# Side-chain changes in a nanobody against a Bacteroidota single-stranded DNA-binding protein

The starting design was a nanobody that sat mainly on β-strands of its target, a single-stranded DNA-binding protein from an unclassified Bacteroidota organism. The effects below come from modelled structures, and measured binding could differ.

Target sequence: MEQTVNKTVNKVELTGYMGADPSVFQISKNSKKAIVRMATNENFRNKVGDWEQRTSWHNVVLWGKLAEMADAELRKGMRISVAGRLSYRKYTGKDGQERFVTEVIASEVELLKAETKVSA

Starting nanobody, numbered sequentially: QVQLVESGGGLVQAGGSLRLSCAASGITVYNSYMGWYRQAPGKERELVAGIESGSSTTYYADSVKGRFTISRDNAKNTVYLQMNSLKPEDTAVYYCAALSEEEPYRVYWGQGTQVTVSS

Backbone model:
């Protein structure tokens, strides 16, 4: 049986800080889900020459063993590294309006030591 | 404000049936993974049955397969657990729980309803 070669790439790497404790839920006997909200920051020079910091928020979805690790070890304010892929979904809200969500489906999550200072 | 209110528990003889209800407000059951959990005295809380967000896909613990059925009524924003062929081992406090897939992605729990199955 010939193996199919993947012709596209969908990979994300994030390092940043958690904004809340994980939301953790047992979905089935063998499946646990966790949702981690994390921030990444970048500094850049804006159009008028002033330094700005841009904060991006990411919804990170963890399954199985990663969700178990999050439940046991991850808490608000911790620094983490995530590897995964982008996933897009939508849902119809209670008001009937369509909403779009971008998620990172994690394949790896690592708890990092807090930084002692920020680079200039 | 989100609330999950369980009802339908009680005392029943072995072999009997009960139907539990979980009325939700503040979230949409269709946009949530909904689950029933139980906790017997001296035991840890365990998943009994679940129904996935946005679909009819369901899951059951091995101990209840073929006897319990989870269902959802979106118009009433309510989830049910039909429990048939009840056994004394099914005696527990039953909790409704939700993982909302709407922001802010929180987990909510009901207060529980007691089910007691006499031999």
């Amino acid at each position: 049986m010939e193996q199919t070669v993947n012709k596209t790439v969908n990979k994300v790497e994030l390092t940043g800080y958690m904004g809340a404790d994980p939301s953790v839920f047992q979905i089935s006997k063998n499946s646990k889900k966790a949702i981690v909200r994390m921030a990444t920051n970048e500094n850049f020079r804006n159009k008028v020459g002033d330094w700005e910091q841009r904060t991006s928020w990411h919804n990170v979805v963890l399954w199985g063993k990663l969700a178990e690790m999050a439940d046991a070890e991850l808490r608000k304010g911790m620094r983490i590294s995530v590897a995964g892929r982008l996933s897009y979904r939508k849902y119809t809200g209670k008001d009937g309006q369509e909403r779009f969500v971008t998620e990172v489906i994690a394949s790896e999550v690592e708890l990092l030591k807090a930084e002692t200072k920020v680079s200039a | 404000q989100v609330q999950l209110v369980e009802s339908g528990g009680g005392l029943v003889q072995a072999g009997g049936s009960l139907r539990l209800s979980c009325a939700a407000s503040g979230i949409t059951v269709y946009n949530s993974y909904m689950g029933w959990y139980r906790q017997a005295p001296g035991k840890e809380r365990e998943l009994v049955a679940g129904i996935e967000s946005g679909s009819s896909t369901t899951y059951y613990a091995d101990s209840v397969k073929g006897r319990f059925t989870i269902s959802r009524d979106n118009a009433k924003n309510t989830v049910y657990l039909q429990m048939n062929s009840l056994k004394p081992e099914d005696t527990a406090v039953y909790y409704c729980a939700a993982l909302s897939e709407e922001e802010p992605y929180r987990v909510y729990w009901g207060q529980g309803t007691q089910v007691t199955v006499s031999s």

The binder's Tyr33, Tyr37, Ala97, Leu99 and Val107 gathered around target Phe25. Its CDR3 also reached target Lys33, Ile35 and Arg89, while CDR1 and CDR3 shared target Tyr91. Each candidate was built on, and compared with, the baseline, meaning the best design so far. All changes were to the binder.

## Tyr105Trp

Tyr105 in CDR3 lay against target Ile35 and Asn59 and made a backbone hydrogen bond to target Ser23. Tryptophan brought a large predicted loss of affinity. No reliable pose emerged, perhaps because the double ring was too broad for the site.

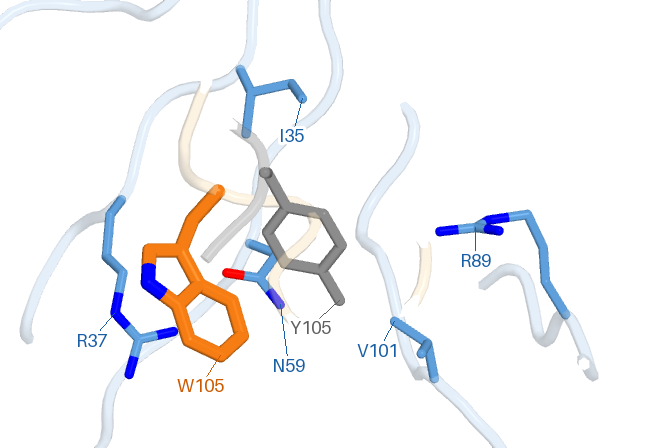
Tyr105Trp near target Ile35, Asn59 and Arg89, with the old side chain gray, the new one orange and target residues blue. These views use one predicted model apiece and draw its polar contacts as dashes; some don't hold up in repeat predictions, and the text doesn't count them.

## Tyr59Leu

Tyr59 in CDR2 rested on target Ser28. Given leucine, the nanobody was expected to bind worse. Its placement became uncertain, suggesting that a flat ring covered this strand better than a shorter, branched chain.

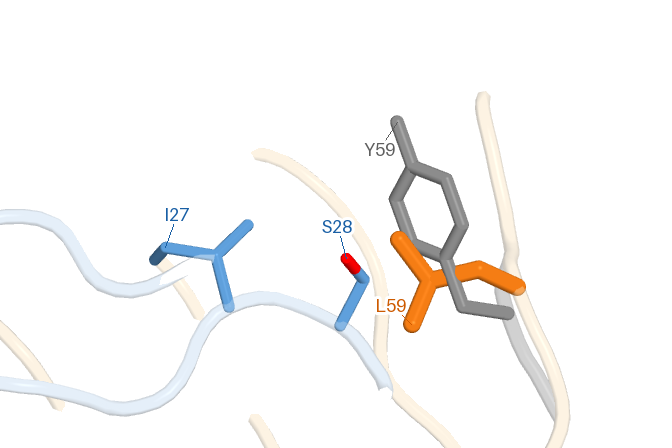
Tyr59Leu beside target Ile27 and Ser28.

## Leu99Ile

Leu99 in CDR3 touched target Phe25, Ile35 and Lys33. The isoleucine candidate was modelled as a badly compromised binder, with no dependable pose. Since the two residues are equally large and similarly hydrophobic, shape probably mattered: isoleucine branches closer to the backbone.

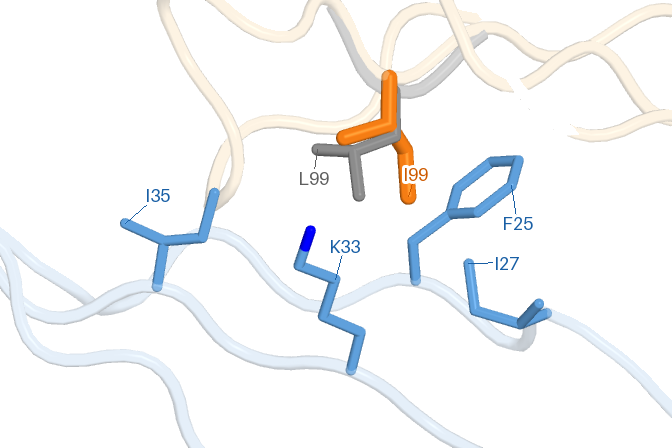
Leu99Ile laid onto the earlier design's pose, with target Phe25, Lys33 and Ile35.

## Asn31Lys

Asn31 in CDR1 leaned on target Tyr91 and hydrogen-bonded to the backbone of target Thr92. Lysine was predicted to be highly detrimental, and the complex could not be placed with confidence. A long, charged chain probably could not replace the short amide's bond.

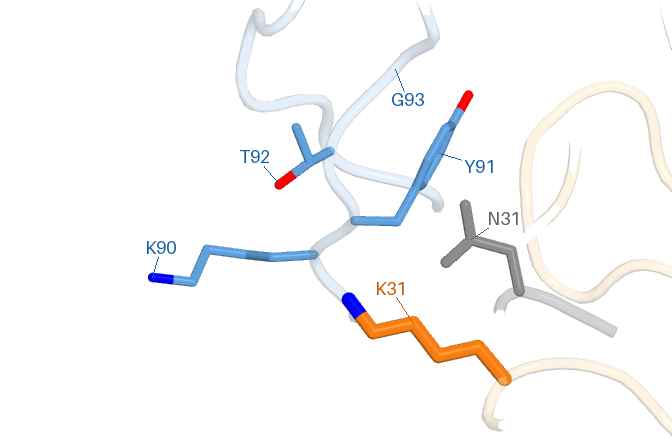
Asn31Lys near target Tyr91 and Thr92.

## Leu99Pro

Proline replaced the leucine that spanned target Phe25, Lys33 and Ile35. It sharply reduced predicted affinity and left the pose unresolved. Proline lacks leucine's reach and may also have distorted the CDR3 backbone.

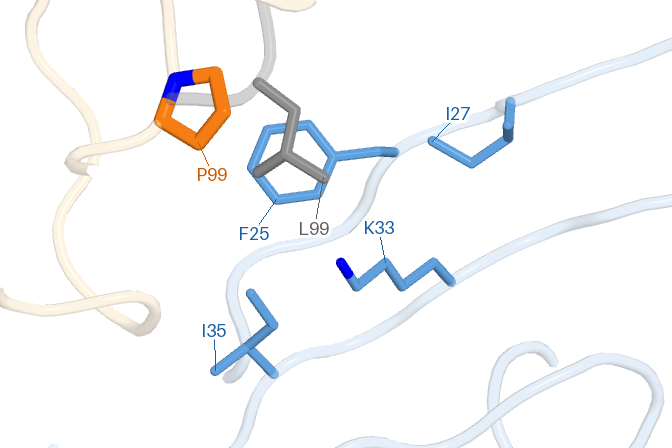
Leu99Pro with target Phe25, Lys33 and Ile35.

## Leu99Ser

The same leucine, lying against target Phe25 and Ile35, became serine. Predicted affinity fell steeply, again without a trustworthy pose. A small polar residue presumably left this hydrophobic patch uncovered, and the three substitutions together pointed to a need for leucine's particular shape.

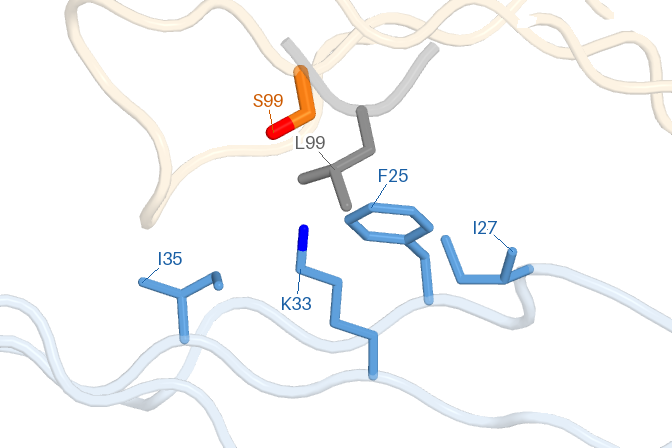
Leu99Ser with target Phe25, Lys33 and Ile35.

## Ala97Leu

Ala97, at the base of CDR3, touched target Phe25. With leucine there, the nanobody was expected to bind far worse. No convincing complex formed, possibly because the larger side chain took space that the target's ring needed.

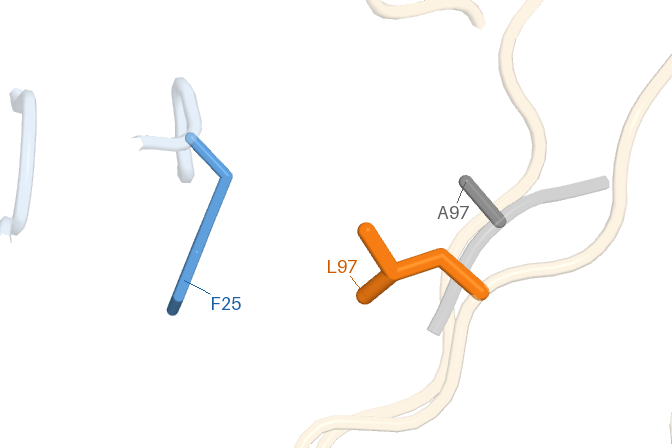
Ala97Leu next to target Phe25.

## Thr57Ser

Thr57 in CDR2 had no consistent contact with the target. The serine candidate behaved as an improved binder in the predictions and became the baseline. Ser57 also stayed clear of the target, but binder Tyr59 now touched target Lys29 and hydrogen-bonded to its backbone. Removing a methyl group may have let CDR2 settle differently.

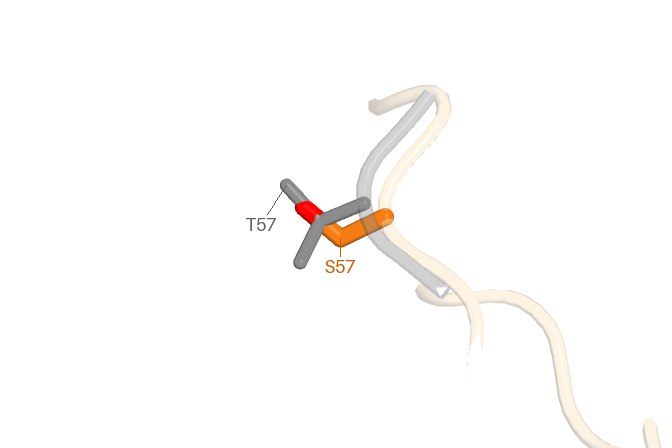
Thr57Ser, with no target residue close enough to be drawn.

## Glu102Pro

Glu102 in CDR3 lay against target Tyr91. The predicted effect of proline was strongly detrimental.

Pro102 kept that contact and added target Val101. Binder Glu101 gained a salt bridge to target Arg89 but lost its packing and backbone hydrogen bond there. Binder Glu103 reached target Tyr91 and the Lys94 backbone, while binder Leu99 left target Ile35. The new contacts apparently did not make up for a rearranged loop and a lost negative charge.

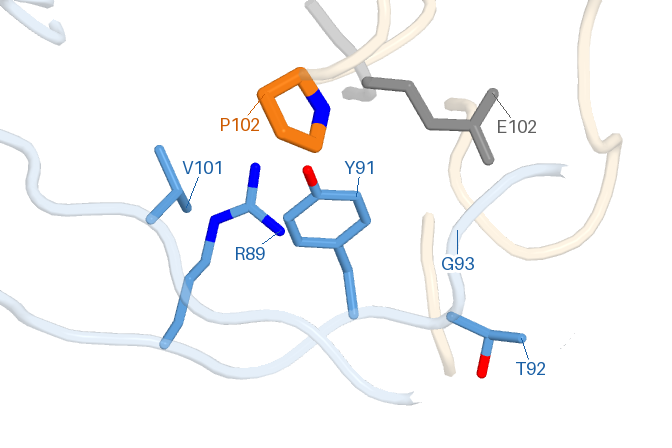
Glu102Pro near target Arg89, Tyr91 and Val101.

## Asn31Gln

Asn31, which touched target Tyr91 and bonded to the target's Thr92 backbone, was lengthened to glutamine. This reduced predicted affinity. Gln31 still met Tyr91, but the hydrogen bond was gone. As with lysine, the side chain was probably too long to place its polar end correctly.

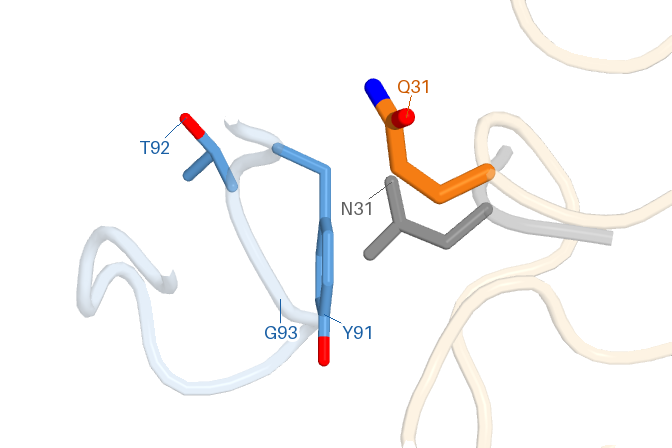
Asn31Gln near target Tyr91 and Thr92.

## Tyr105Trp, revisited

In the baseline carrying Ser57, Tyr105 kept its contacts with target Ser23, Ile35 and Asn59 and also hydrogen-bonded to Asn59. Tryptophan again meant a large predicted loss. The pose was unreliable, consistent with a site suited to tyrosine's narrower ring and hydroxyl.

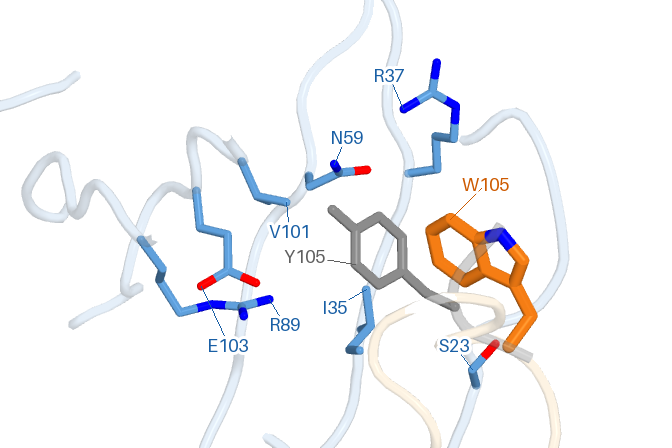
Tyr105Trp among target Ser23, Ile35, Asn59 and Glu103.

## Glu103Arg

Binder Glu103 in CDR3 only grazed target Arg37, Asn59 and Tyr91. Given arginine, the nanobody was expected to bind much worse, and it found no clear pose. The charge reversal probably introduced repulsion from target Arg37.

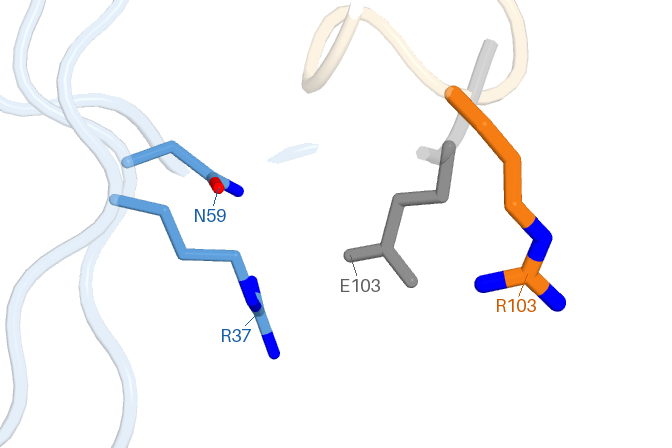
Glu103Arg near target Arg37 and Asn59.

## Glu101Asn

Glu101 in CDR3 formed a salt bridge with target Lys33 and met target Arg89 through packing and a backbone hydrogen bond. Asparagine gave a severely compromised binder in the model, without a settled pose. Shorter and neutral, it could not form the salt bridge, which likely explained the loss.

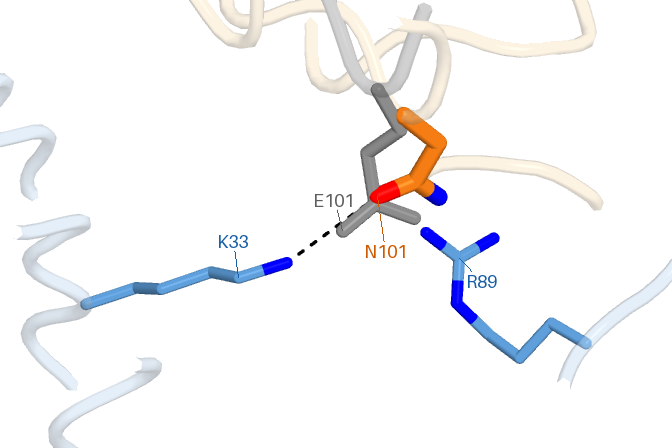
Glu101Asn with target Lys33 and Arg89.

## Ala98Tyr

Ala98 in CDR3 made only marginal contact with target Phe25. The computed verdict on tyrosine was strongly detrimental. No credible pose remained, and the bulky ring may have disturbed the base of the loop.

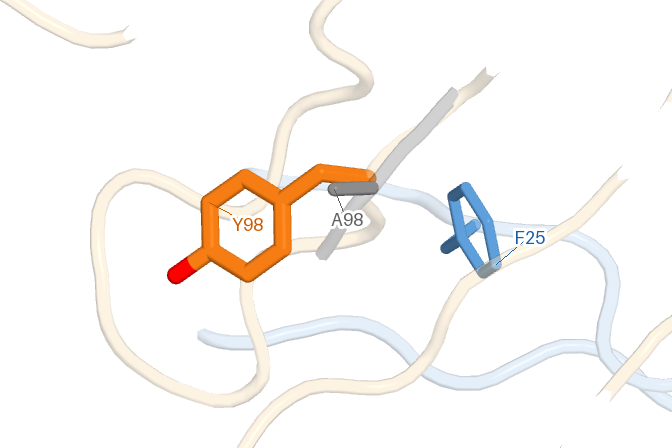
Ala98Tyr laid onto the earlier design's pose, beside target Phe25.

## Glu102Arg

Arginine replaced the Glu102 that rested on target Tyr91. It greatly reduced predicted affinity and left the binder's position in doubt. Like proline, it removed an acidic group from a loop facing basic target residues, and its positive charge may have added repulsion.

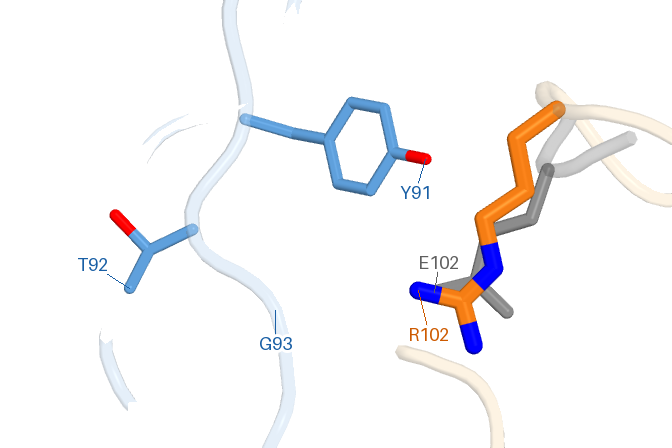
Glu102Arg near target Tyr91, Thr92 and Gly93.

## Tyr33His

Tyr33 in CDR1 touched target Phe25, Ile27 and, by this point, Lys33. Histidine gave a predicted gain in affinity and joined Ser57 in the baseline.

His33 kept Phe25 and Ile27 but no longer reached Lys33. Binder Glu52 now met target Ile27, while binder Tyr59 lost its hydrogen bond to the target's Lys29 backbone. The smaller ring may have let CDR2 approach Ile27.

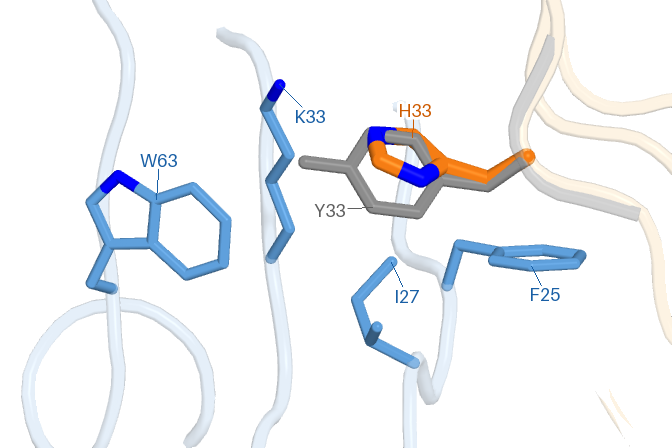
Tyr33His with target Phe25, Ile27 and Lys33.

## Gly35Lys

Gly35, at the end of CDR1, just brushed target Phe25. With lysine, the nanobody was expected to bind far worse and could not be placed reliably. The absence of a side chain had probably left room for Phe25, which a long, charged residue would crowd.

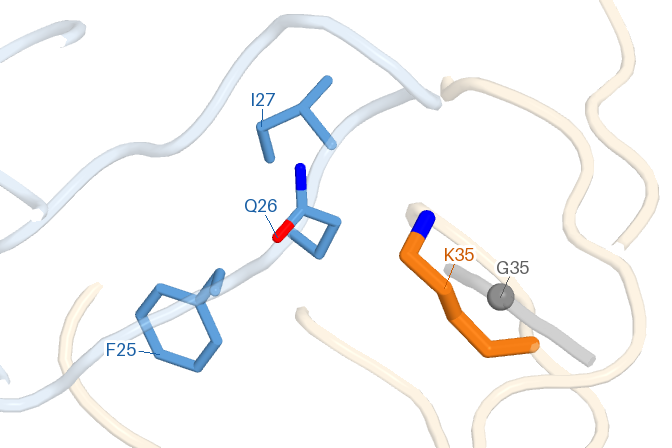
Gly35Lys near target Phe25, Gln26 and Ile27.

## Thr28Met

Thr28 in CDR1 scarcely reached target Lys94. The methionine candidate was modelled as an improved binder and became the baseline.

Met28 lay against target Gly93 and Lys94, so its longer, flexible chain plausibly closed a gap at the edge of the interface. Binder Glu103 also gained contact with target Val101, while binder Glu101 stopped packing against target Arg89.

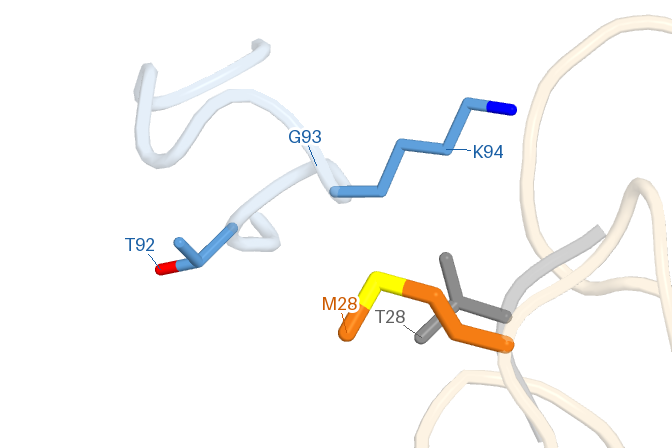
Thr28Met beside target Gly93 and Lys94.

## Val107Ile

Val107 in CDR3 sat against target Ser23 and Phe25. Isoleucine was predicted to be highly detrimental.

Ile107 kept Phe25 but traded Ser23 for target Val24. Binder His33 and Tyr37 gained hydrogen bonds to target Lys33 and the Gln26 backbone, respectively, and binder Glu101 packed on target Arg89 again. However, binder Glu103 lost its hydrogen bond to target Asn59 and its contact with target Val101, and binder Tyr105 lost its hydrogen bond to target Glu103. The extra carbon may have nudged CDR3 out of this polar network.

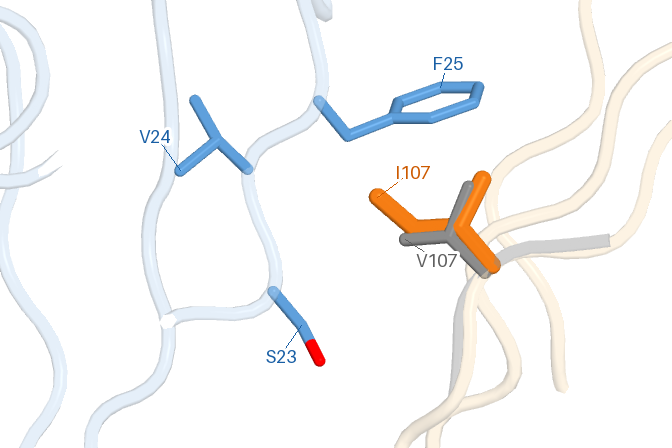
Val107Ile against target Ser23, Val24 and Phe25.

## The resulting design

The best design was Thr28Met/Tyr33His/Thr57Ser. It was predicted to bind far better than the starting nanobody, with a confidently modelled interface.

Final sequence: QVQLVESGGGLVQAGGSLRLSCAASGIMVYNSHMGWYRQAPGKERELVAGIESGSSSTYYADSVKGRFTISRDNAKNTVYLQMNSLKPEDTAVYYCAALSEEEPYRVYWGQGTQVTVSS

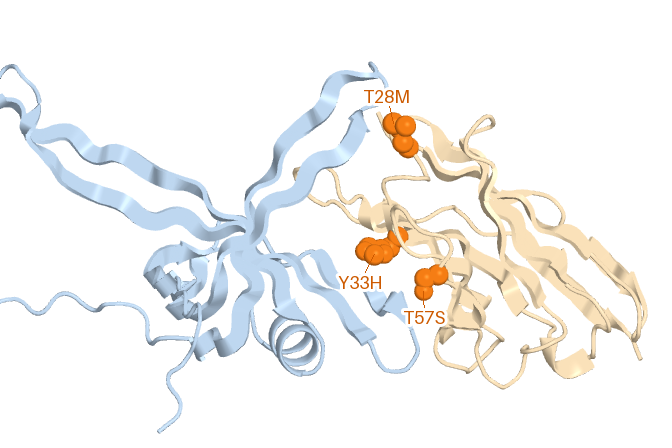
The final complex, with the target pale blue, the binder pale orange and the side chains changed by Thr28Met/Tyr33His/Thr57Ser as orange spheres.

## What the target wants from a binder

The predictions favored a close fit around target Phe25, made by a compact ring at binder position 33, leucine at 99, valine at 107 and small residues at 35, 97 and 98. Added bulk at the small positions fared badly, as did isoleucine at 99 or 107.

They also favored an acidic CDR3. In the final model, binder Glu101 and Glu103 formed salt bridges with target Lys33 and Arg37, respectively, and binder Glu102 rested on target Tyr91. Binder Tyr105 covered target Ile35 and hydrogen-bonded to target Ser23, Arg89 and Glu103. Removing or reversing those charges was disfavored, as were proline at 99 or 102 and tryptophan at 105.

Elsewhere, the models preferred asparagine's short amide at binder position 31 for the target's Thr92 backbone, and tyrosine at 59 over target Ser28 and Lys29. The room for improvement lay outside CDR3, in the smaller ring at 33, serine at 57 and a methionine at 28 long enough to reach the target's loop at Lys94.